# Nanobody substitutions against gamma-butyrobetaine hydroxylase-like N-terminal domain-containing protein

Target sequence: MVMEAHVSLTAIERSDEDCILRFADGASFRIGYLSIRKRCQCAKCKPRQANEQRRMEFEEEIERYMLEKPSVEVVGRYAIRLVWPTGCSSGIHSFTHLREIAEELGTGL

Starting nanobody, numbered sequentially along the chain: QLQLVESGGGLVQAGGSLRLSCTASGSTDTMGWFRQGPGKEREFVASIRWDSGDTYYADSVKGRFTISRDNAKNTLYLQMNSLKSEDTAVYYCAAVTDKNSPIDFDHWGKGTRVTVSS

Predicted starting complex, target first:
Amino acid sequence: MVMEAHVSLTAIERSDEDCILRFADGASFRIGYLSIRKRCQCAKCKPRQANEQRRMEFEEEIERYMLEKPSVEVVGRYAIRLVWPTGCSSGIHSFTHLREIAEELGTGL
Amino acid sequence: QLQLVESGGGLVQAGGSLRLSCTASGSTDTMGWFRQGPGKEREFVASIRWDSGDTYYADSVKGRFTISRDNAKNTLYLQMNSLKSEDTAVYYCAAVTDKNSPIDFDHWGKGTRVTVSS
């Protein structure tokens, strides 16, 4: 299957609590690390988002982590993994998924 | 401290060409070009990975700009062809120094101005 080129993440600029995500179509967004972390798609985190009650408990737990600046690993040409100094590092975030999160929860620049 | 020094900016007529250069004073991984037009936010233009040589371009410059790197000279280039007034901006060289974070640009030059006249 062919991924759409305009969704490609071309740069990330990390600050202490948020980052700027820049995409090949020219769109850029500022978004908090907590917003990305709450949307983790890994096998441990995804079931915890299955309904409103589980999601509320999951998000409250995440908020207590006080997330710090992560390192970023590129996965193929389609995703990144955010490697947190503490907490879960199992989640891979596709560029498409990051774009959806950024449009929903980030601020367009 | 890693320093990035851009050169090659100037005034050029629409439809013309210009080549920017950026010399790095030390080791880098991914290098790239960003630009900031009048009254606009800084935006990504192009990048090139050190190890693979893979290149990435913003949609707005694909087919017109070519990024390249001369590792022996530790120099990054941006060949800009078919220039448009929309390309008027200060162009910044940027670098990634952490190989594990190849799209996380953490060092920046002071910029070189490109003005495209009609």
């Amino acid at each position: 299957m062919v991924m759409e080129a305009h969704v490609s993440l071309t740069a990330i600029e990390r600050s202490d609590e948020d980052c700027i995500l820049r995409f090949a179509d020219g769109a850029s967004f500022r978004i908090g690390y907590l917003s990305i972390r709450k949307r983790c798609q890994c096998a441990k985190c995804k079931p915890r988002q299955a309904n409103e009650q589980r999601r509320m408990e999951f998000e409250e737990e995440i908020e207590r982590y006080m997330l710090e600046k992560p390192s970023v690993e590129v996965v193929g040409r389609y995703a990144i993994r955010l490697v947190w100094p503490t907490g879960c590092s199992s989640g891979i975030h596709s560029f498409t998924h990051l774009r959806e999160i950024a449009e929903e929860l980030g601020t367009g620049l | 401290q890693l320093q990035l020094v851009e050169s090659g900016g100037g005034l050029v007529q629409a439809g013309g060409s210009l080549r920017l250069s950026c010399t790095a004073s030390g080791s880098t991984d991914t290098m790239g070009w960003f630009r900031q037009g009048p009254g606009k936010e800084r935006e990504f233009v192009a990048s090139i990975r050190w190890d693979s040589g893979d290149t990435y371009y913003a949609d707005s410059v694909k087919g017109r700009f070519t990024i390249s790197r001369d590792n022996a000279k530790n120099t990054l280039y941006l060949q800009m062809n078919s220039l448009k007034s929309e390309d008027t901006a200060v162009y910044y060289c940027a670098a990634v120094t952490d190989k594990n974070s190849p799209i996380d640009f953490d060092h920046w030059g002071k910029g070189t101005r490109v003005t495209v006249s009609s």

All structures are computed rather than measured, and each outcome comes from comparing predicted interfaces.

## Mutant 1

Q: What does Y56E/S101N/I103V do to the starting nanobody?

A: It is predicted to bind far worse. In the parent sequence's CDR3 loop, S101 hydrogen-bonds to the backbone of target V72, and I103 nestles against target L9, T10, I12 and V74. Binder Y56, by CDR2, has no lasting contact. The mutant cannot be placed reliably; the CDR3 substitutions are the likelier causes, though neither is isolated.

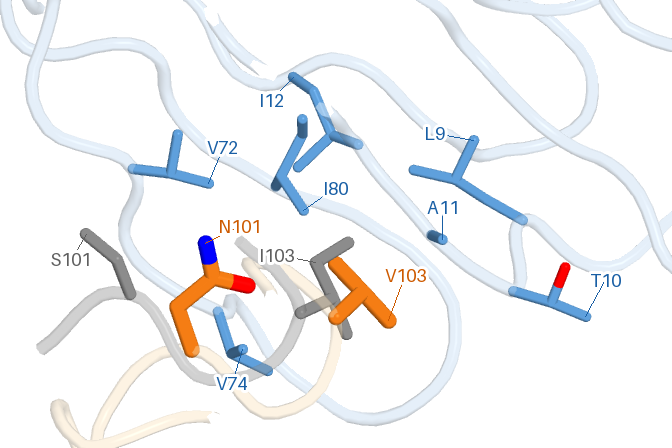
I103V and S101N (old side chains gray, new orange), with target residues including I12, V72 and V74 in blue. Dashes in these pictures mark polar contacts in a single prediction; the description keeps to bonds found in a majority of the models.

## Mutant 2

Q: How does N100Y, in CDR3, affect the complex?

A: Computed binding goes down. Binder N100 only grazes target V72 and E73, and with tyrosine the binding geometry becomes uncertain. Such faint contacts do not explain the loss.

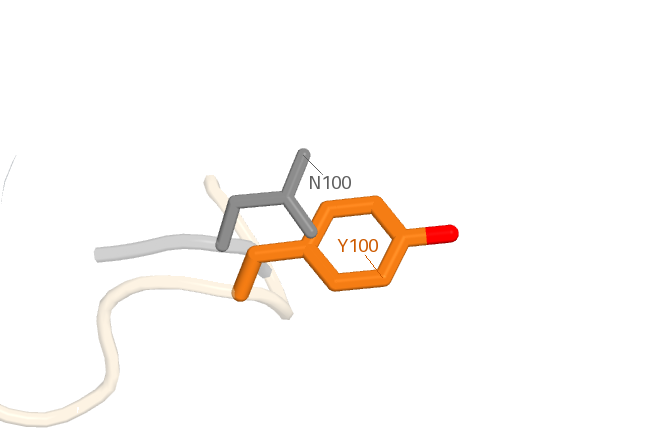
N100Y, with no target residue near enough to draw.

## Mutant 3

Q: What follows from T28V, in CDR1?

A: The substitution is predicted to stabilize the complex, and it joins the parent sequence. Valine swaps a hydroxyl for a methyl group, but neither residue touches the target consistently, so contacts leave the gain unexplained.

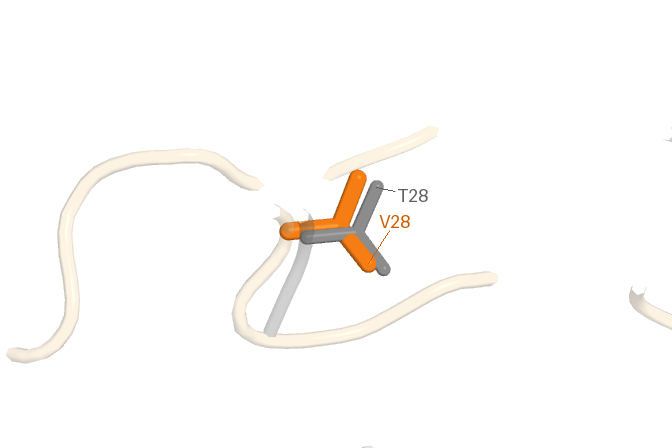
T28V, with no target residue within drawing range.

## Mutant 4

Q: How does R49V/N100I/D104Q compare with the parent sequence?

A: This mutant is expected to be a much weaker binder. Binder R49, in CDR2, and N100 only brush the target, whereas D104 rests against target I12 and forms a salt bridge with R14. Neutral glutamine cannot keep that charge pairing, but no dependable complex emerges, and the three effects cannot be separated.

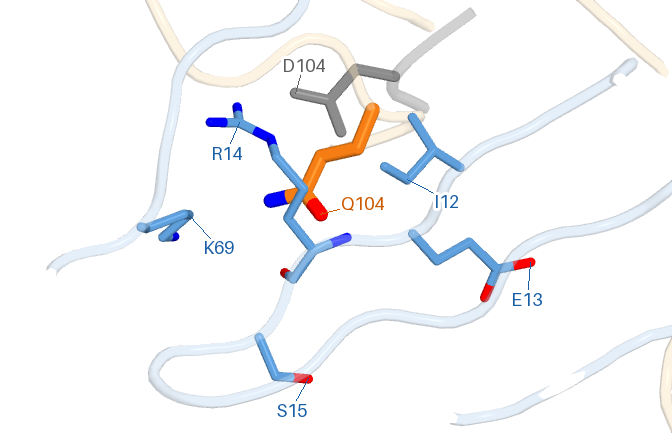
D104Q laid onto the parent's pose, with target I12, E13 and R14.

## Mutant 5

Q: What happens with I103W alone?

A: Computed binding drops sharply. Binder I103 fits among target L9, T10, I12 and V74 while its backbone hydrogen-bonds to that of I12. Tryptophan leaves the nanobody without a clear placement, perhaps because its rigid rings are too large for this mostly hydrophobic patch.

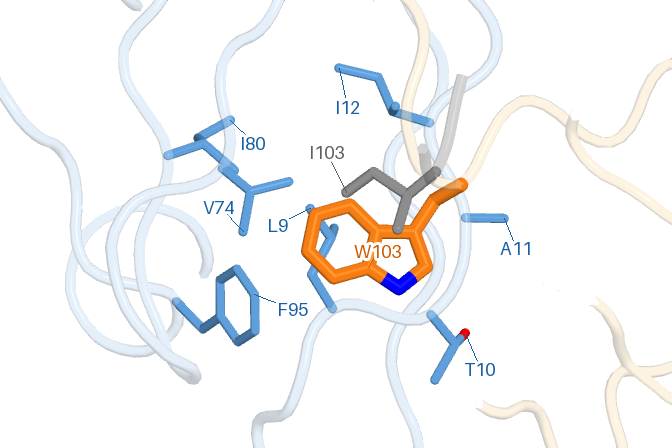
I103W with target L9, I12, V74, I80 and F95.

## Mutant 6

Q: What is the effect of S101Y/I103L/D104Y?

A: Together they are predicted to destabilize the complex greatly. They replace the serine bonded to target V72, the isoleucine lying against I12 and the aspartate paired with R14. Two added rings may crowd the site, but the modelled arrangement is too uncertain to tell.

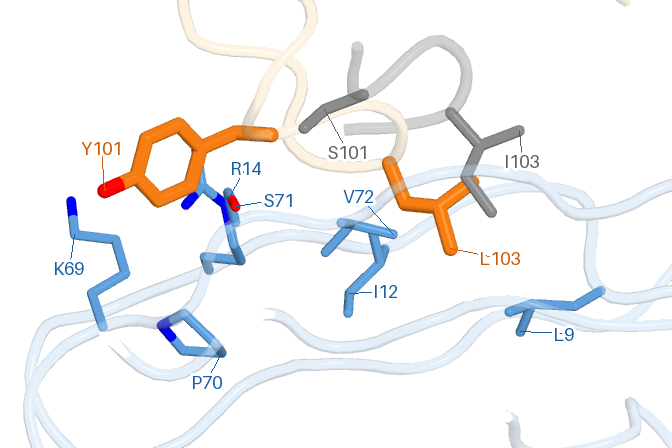
I103L and S101Y laid onto the parent's pose, with target I12, R14, S71 and V72.

## Mutant 7

Q: How does the nanobody fare with N100F/P102L/D104A?

A: It is predicted to bind far more tightly and becomes the parent sequence. Binder F100 gains a backbone hydrogen bond with target V74, while L102 only skims V74, where proline sat snugly. Binder A104 touches target V72, giving up aspartate's I12 contact and R14 salt bridge, and binder S101 loses its hydrogen bond to V72. The loop may settle better overall, but no single substitution can take the credit.

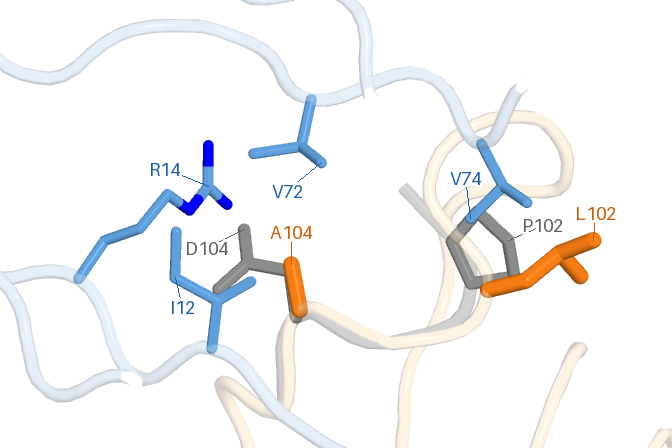
D104A and P102L with target I12, R14, V72 and V74.

## Mutant 8

Q: What does I103Y do in this background?

A: A much weaker binder is expected. Isoleucine still lies against target L9, T10, I12 and V74 in the parent, whereas tyrosine gives no trustworthy placement. As with tryptophan, an aromatic ring probably has an unsuitable shape.

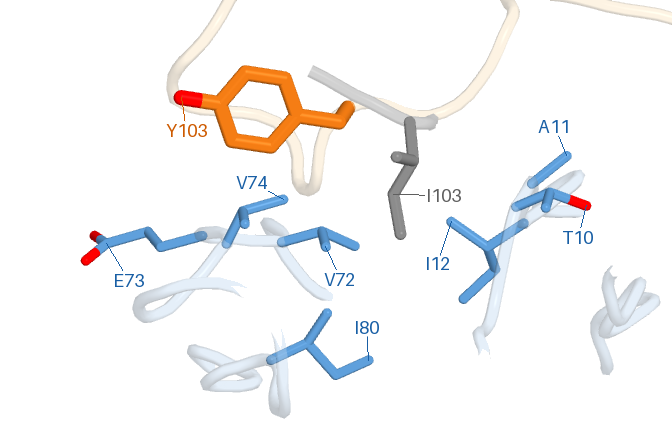
I103Y laid onto the parent's pose, with target T10, I12, V72 and V74.

## Mutant 9

Q: What comes of L102P, which restores the starting residue?

A: Computed binding goes up, and proline is carried forward. It sits against target V74 more fully than leucine does, and its ring may stiffen the loop. Binder D98 gains a salt bridge with target R14, binder S101 regains its bond to the V72 backbone, and binder A104 shifts from V72 to R14. Binder I103 loses its contact with target T10, and F100 its backbone bond to V74, so neither appears essential.

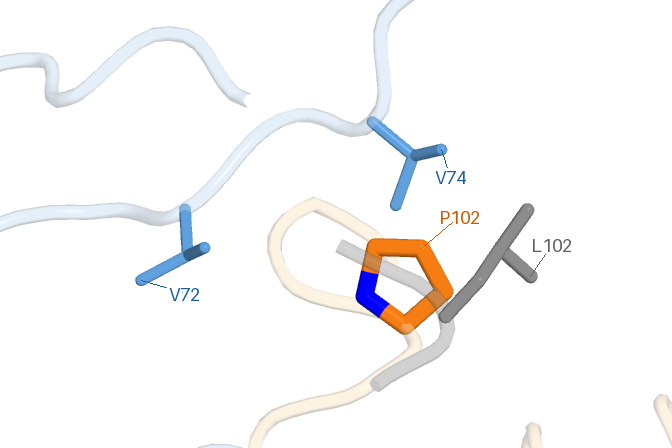
L102P with target V72 and V74.

## Mutant 10

Q: How does S101L change the prediction?

A: The mutant is predicted to bind far more weakly. Serine hydrogen-bonds to target R14 and the V72 backbone; leucine still touches V72 but makes neither bond. Binder A104 also loses contact with R14, though I103 regains target T10. A small hydroxyl seems more useful here than hydrophobic bulk.

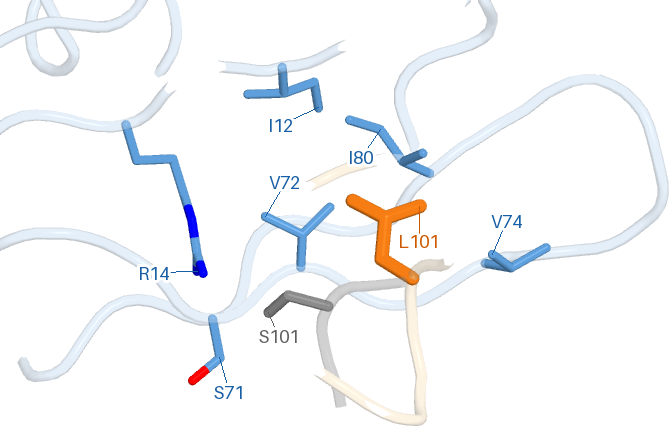
S101L with target R14, S71 and V72.

## Mutant 11

Q: Where does F100Y/P102H/A104D stand against the parent sequence?

A: Computed binding falls steeply. Binder Y100 meets target E73 and bonds to the V74 backbone, H102 keeps the V74 contact, and D104 touches I12 and pairs with R14. Meanwhile, binder D98 loses its salt bridge to R14, and S101 its bond to V72. The two aspartates may compete for one arginine, although the other substitutions could also be responsible.

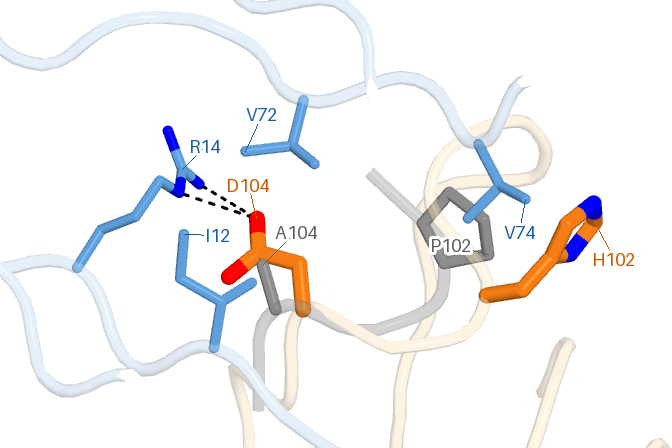
A104D and P102H with target I12, R14, V72 and V74.

## Mutant 12

Q: What does I103V do on its own?

A: It is predicted to destabilize the complex severely. Binder I103 now reaches target L9, I12, V72 and V74, and with valine no convincing complex forms. Valine is just one carbon smaller, which suggests that the patch needs filling precisely. This may also account for much of the loss in mutant 1.

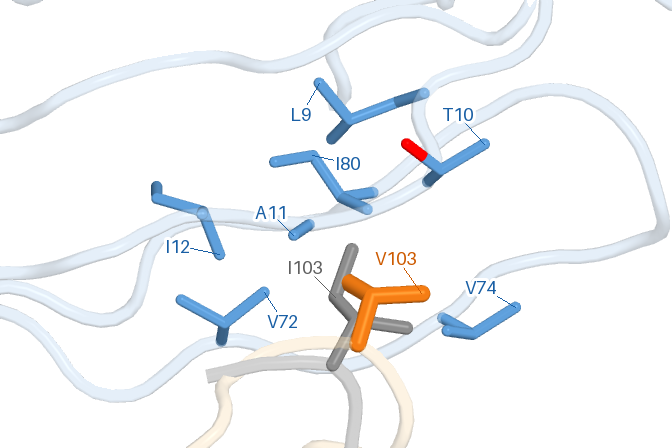
I103V with target L9, I12, V72 and V74.

## Mutant 13

Q: What is the outcome of S101M?

A: The nanobody is predicted to bind worse. Methionine lies along target R14, S71 and V72 but lacks serine's hydrogen bonds, and binder D98 and A104 both lose hold of R14. Its flexibility may explain why the penalty is smaller than with leucine.

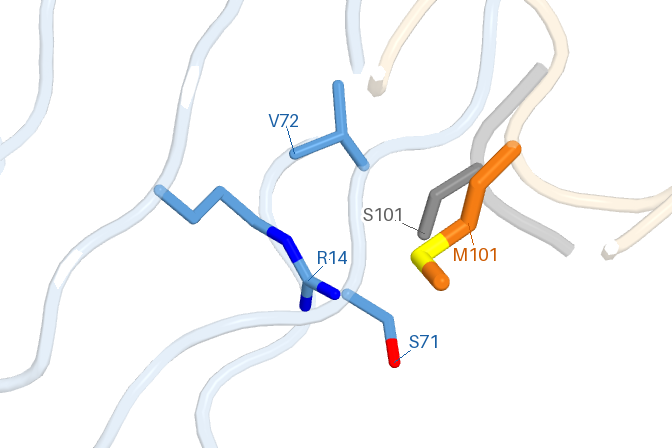
S101M with target R14, S71 and V72.

## Mutant 14

Q: How does the complex respond to R49F/F100I/I103F?

A: Computed binding goes down by a large margin. Binder R49 and F100 have only glancing contacts, whereas I103 is closely engaged with the target. The mutant's position is unresolved; phenylalanine at 103 is a plausible cause, given the other aromatics there, but it is not tested alone.

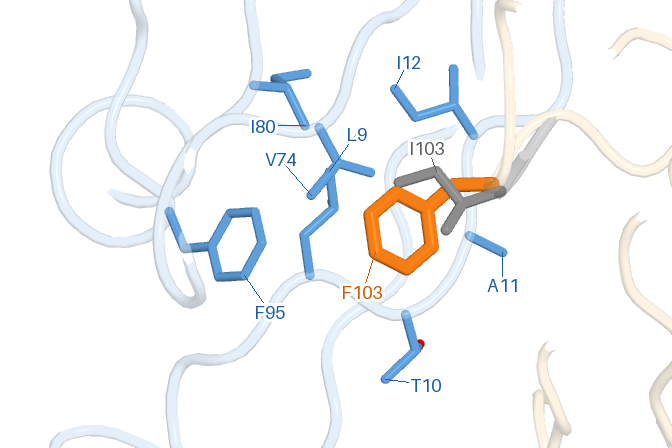
I103F with target L9, I12, V74 and F95.

## Mutant 15

Q: What does D98N, in CDR3, do?

A: This mutant is expected to be a weaker binder. Aspartate forms a salt bridge with target R14, while the similarly sized but neutral asparagine holds no stable contact. The comparison points to the negative charge as the useful feature.

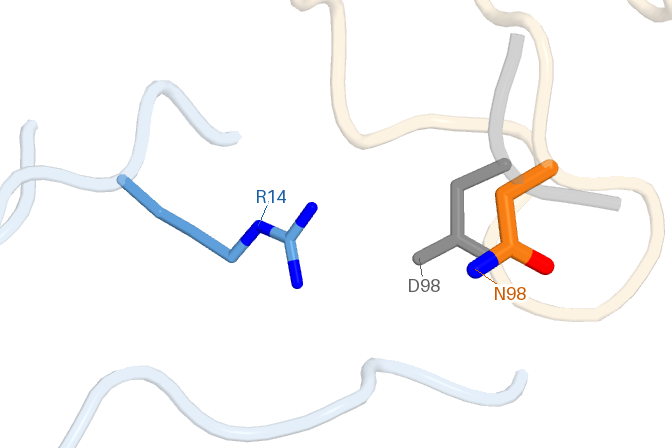
D98N with target R14.

## Mutant 16

Q: What results from R49D/P102I/I103F?

A: It is predicted to bind far worse. In the parent, all three positions meet target V74: R49 faintly, P102 and I103 closely. The mutant has no well-defined binding mode. Losing both proline's rigidity and isoleucine's fit could explain this, though the individual contributions are unknown.

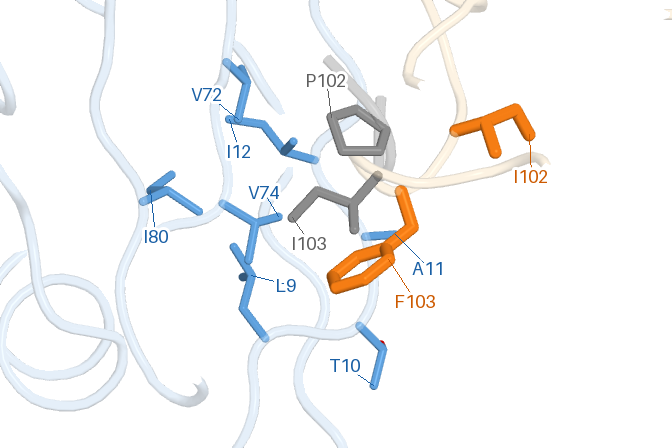
I103F and P102I with target L9, I12, V72 and V74.

## The overall best design

Mutant 9 ranks highest. It differs from the start by T28V/N100F/D104A and is predicted to bind far more tightly.

Final sequence: QLQLVESGGGLVQAGGSLRLSCTASGSVDTMGWFRQGPGKEREFVASIRWDSGDTYYADSVKGRFTISRDNAKNTLYLQMNSLKSEDTAVYYCAAVTDKFSPIAFDHWGKGTRVTVSS

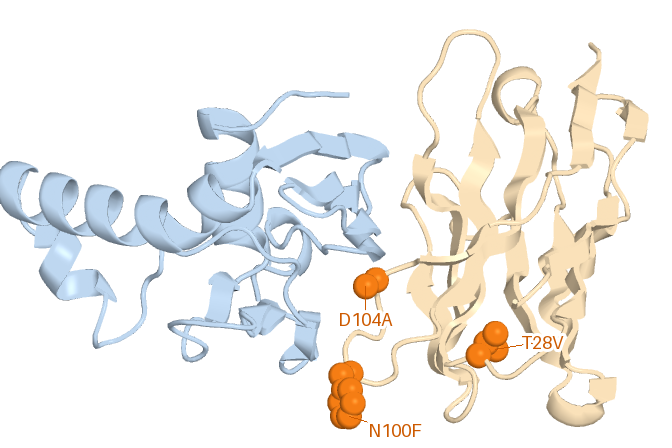
The whole final complex, with the target pale blue, the binder pale orange and the side chains that differ from the start as orange spheres.

## What this target wants from a binder

The predictions favor a CDR3 that fits closely against the target strands carrying I12 and V72 to V74. Binder position 103 appears especially demanding: isoleucine suits the hydrophobic patch, and every mutant replacing it is predicted to bind far worse. Serine is favored at 101 for hydrogen bonding, proline at 102 against target V74, and aspartate at 98 opposite target R14. Binder F100 and A104 are favored as a pair, with their separate roles unresolved, and V28 helps without an evident contact.

Other binder contacts are never varied: F34, F44 and F105 lie against target T10 or A11, R42 and W108 meet E13, D59 meets A24 and D25, and E41 touches L109.

The predictions argue against aromatics or valine at binder position 103, bulky hydrophobic residues at 101, leucine at 102 and loss of the charge at 98. A salt bridge from 104 need not be preserved, since the highest-ranked design reaches target R14 from D98 instead.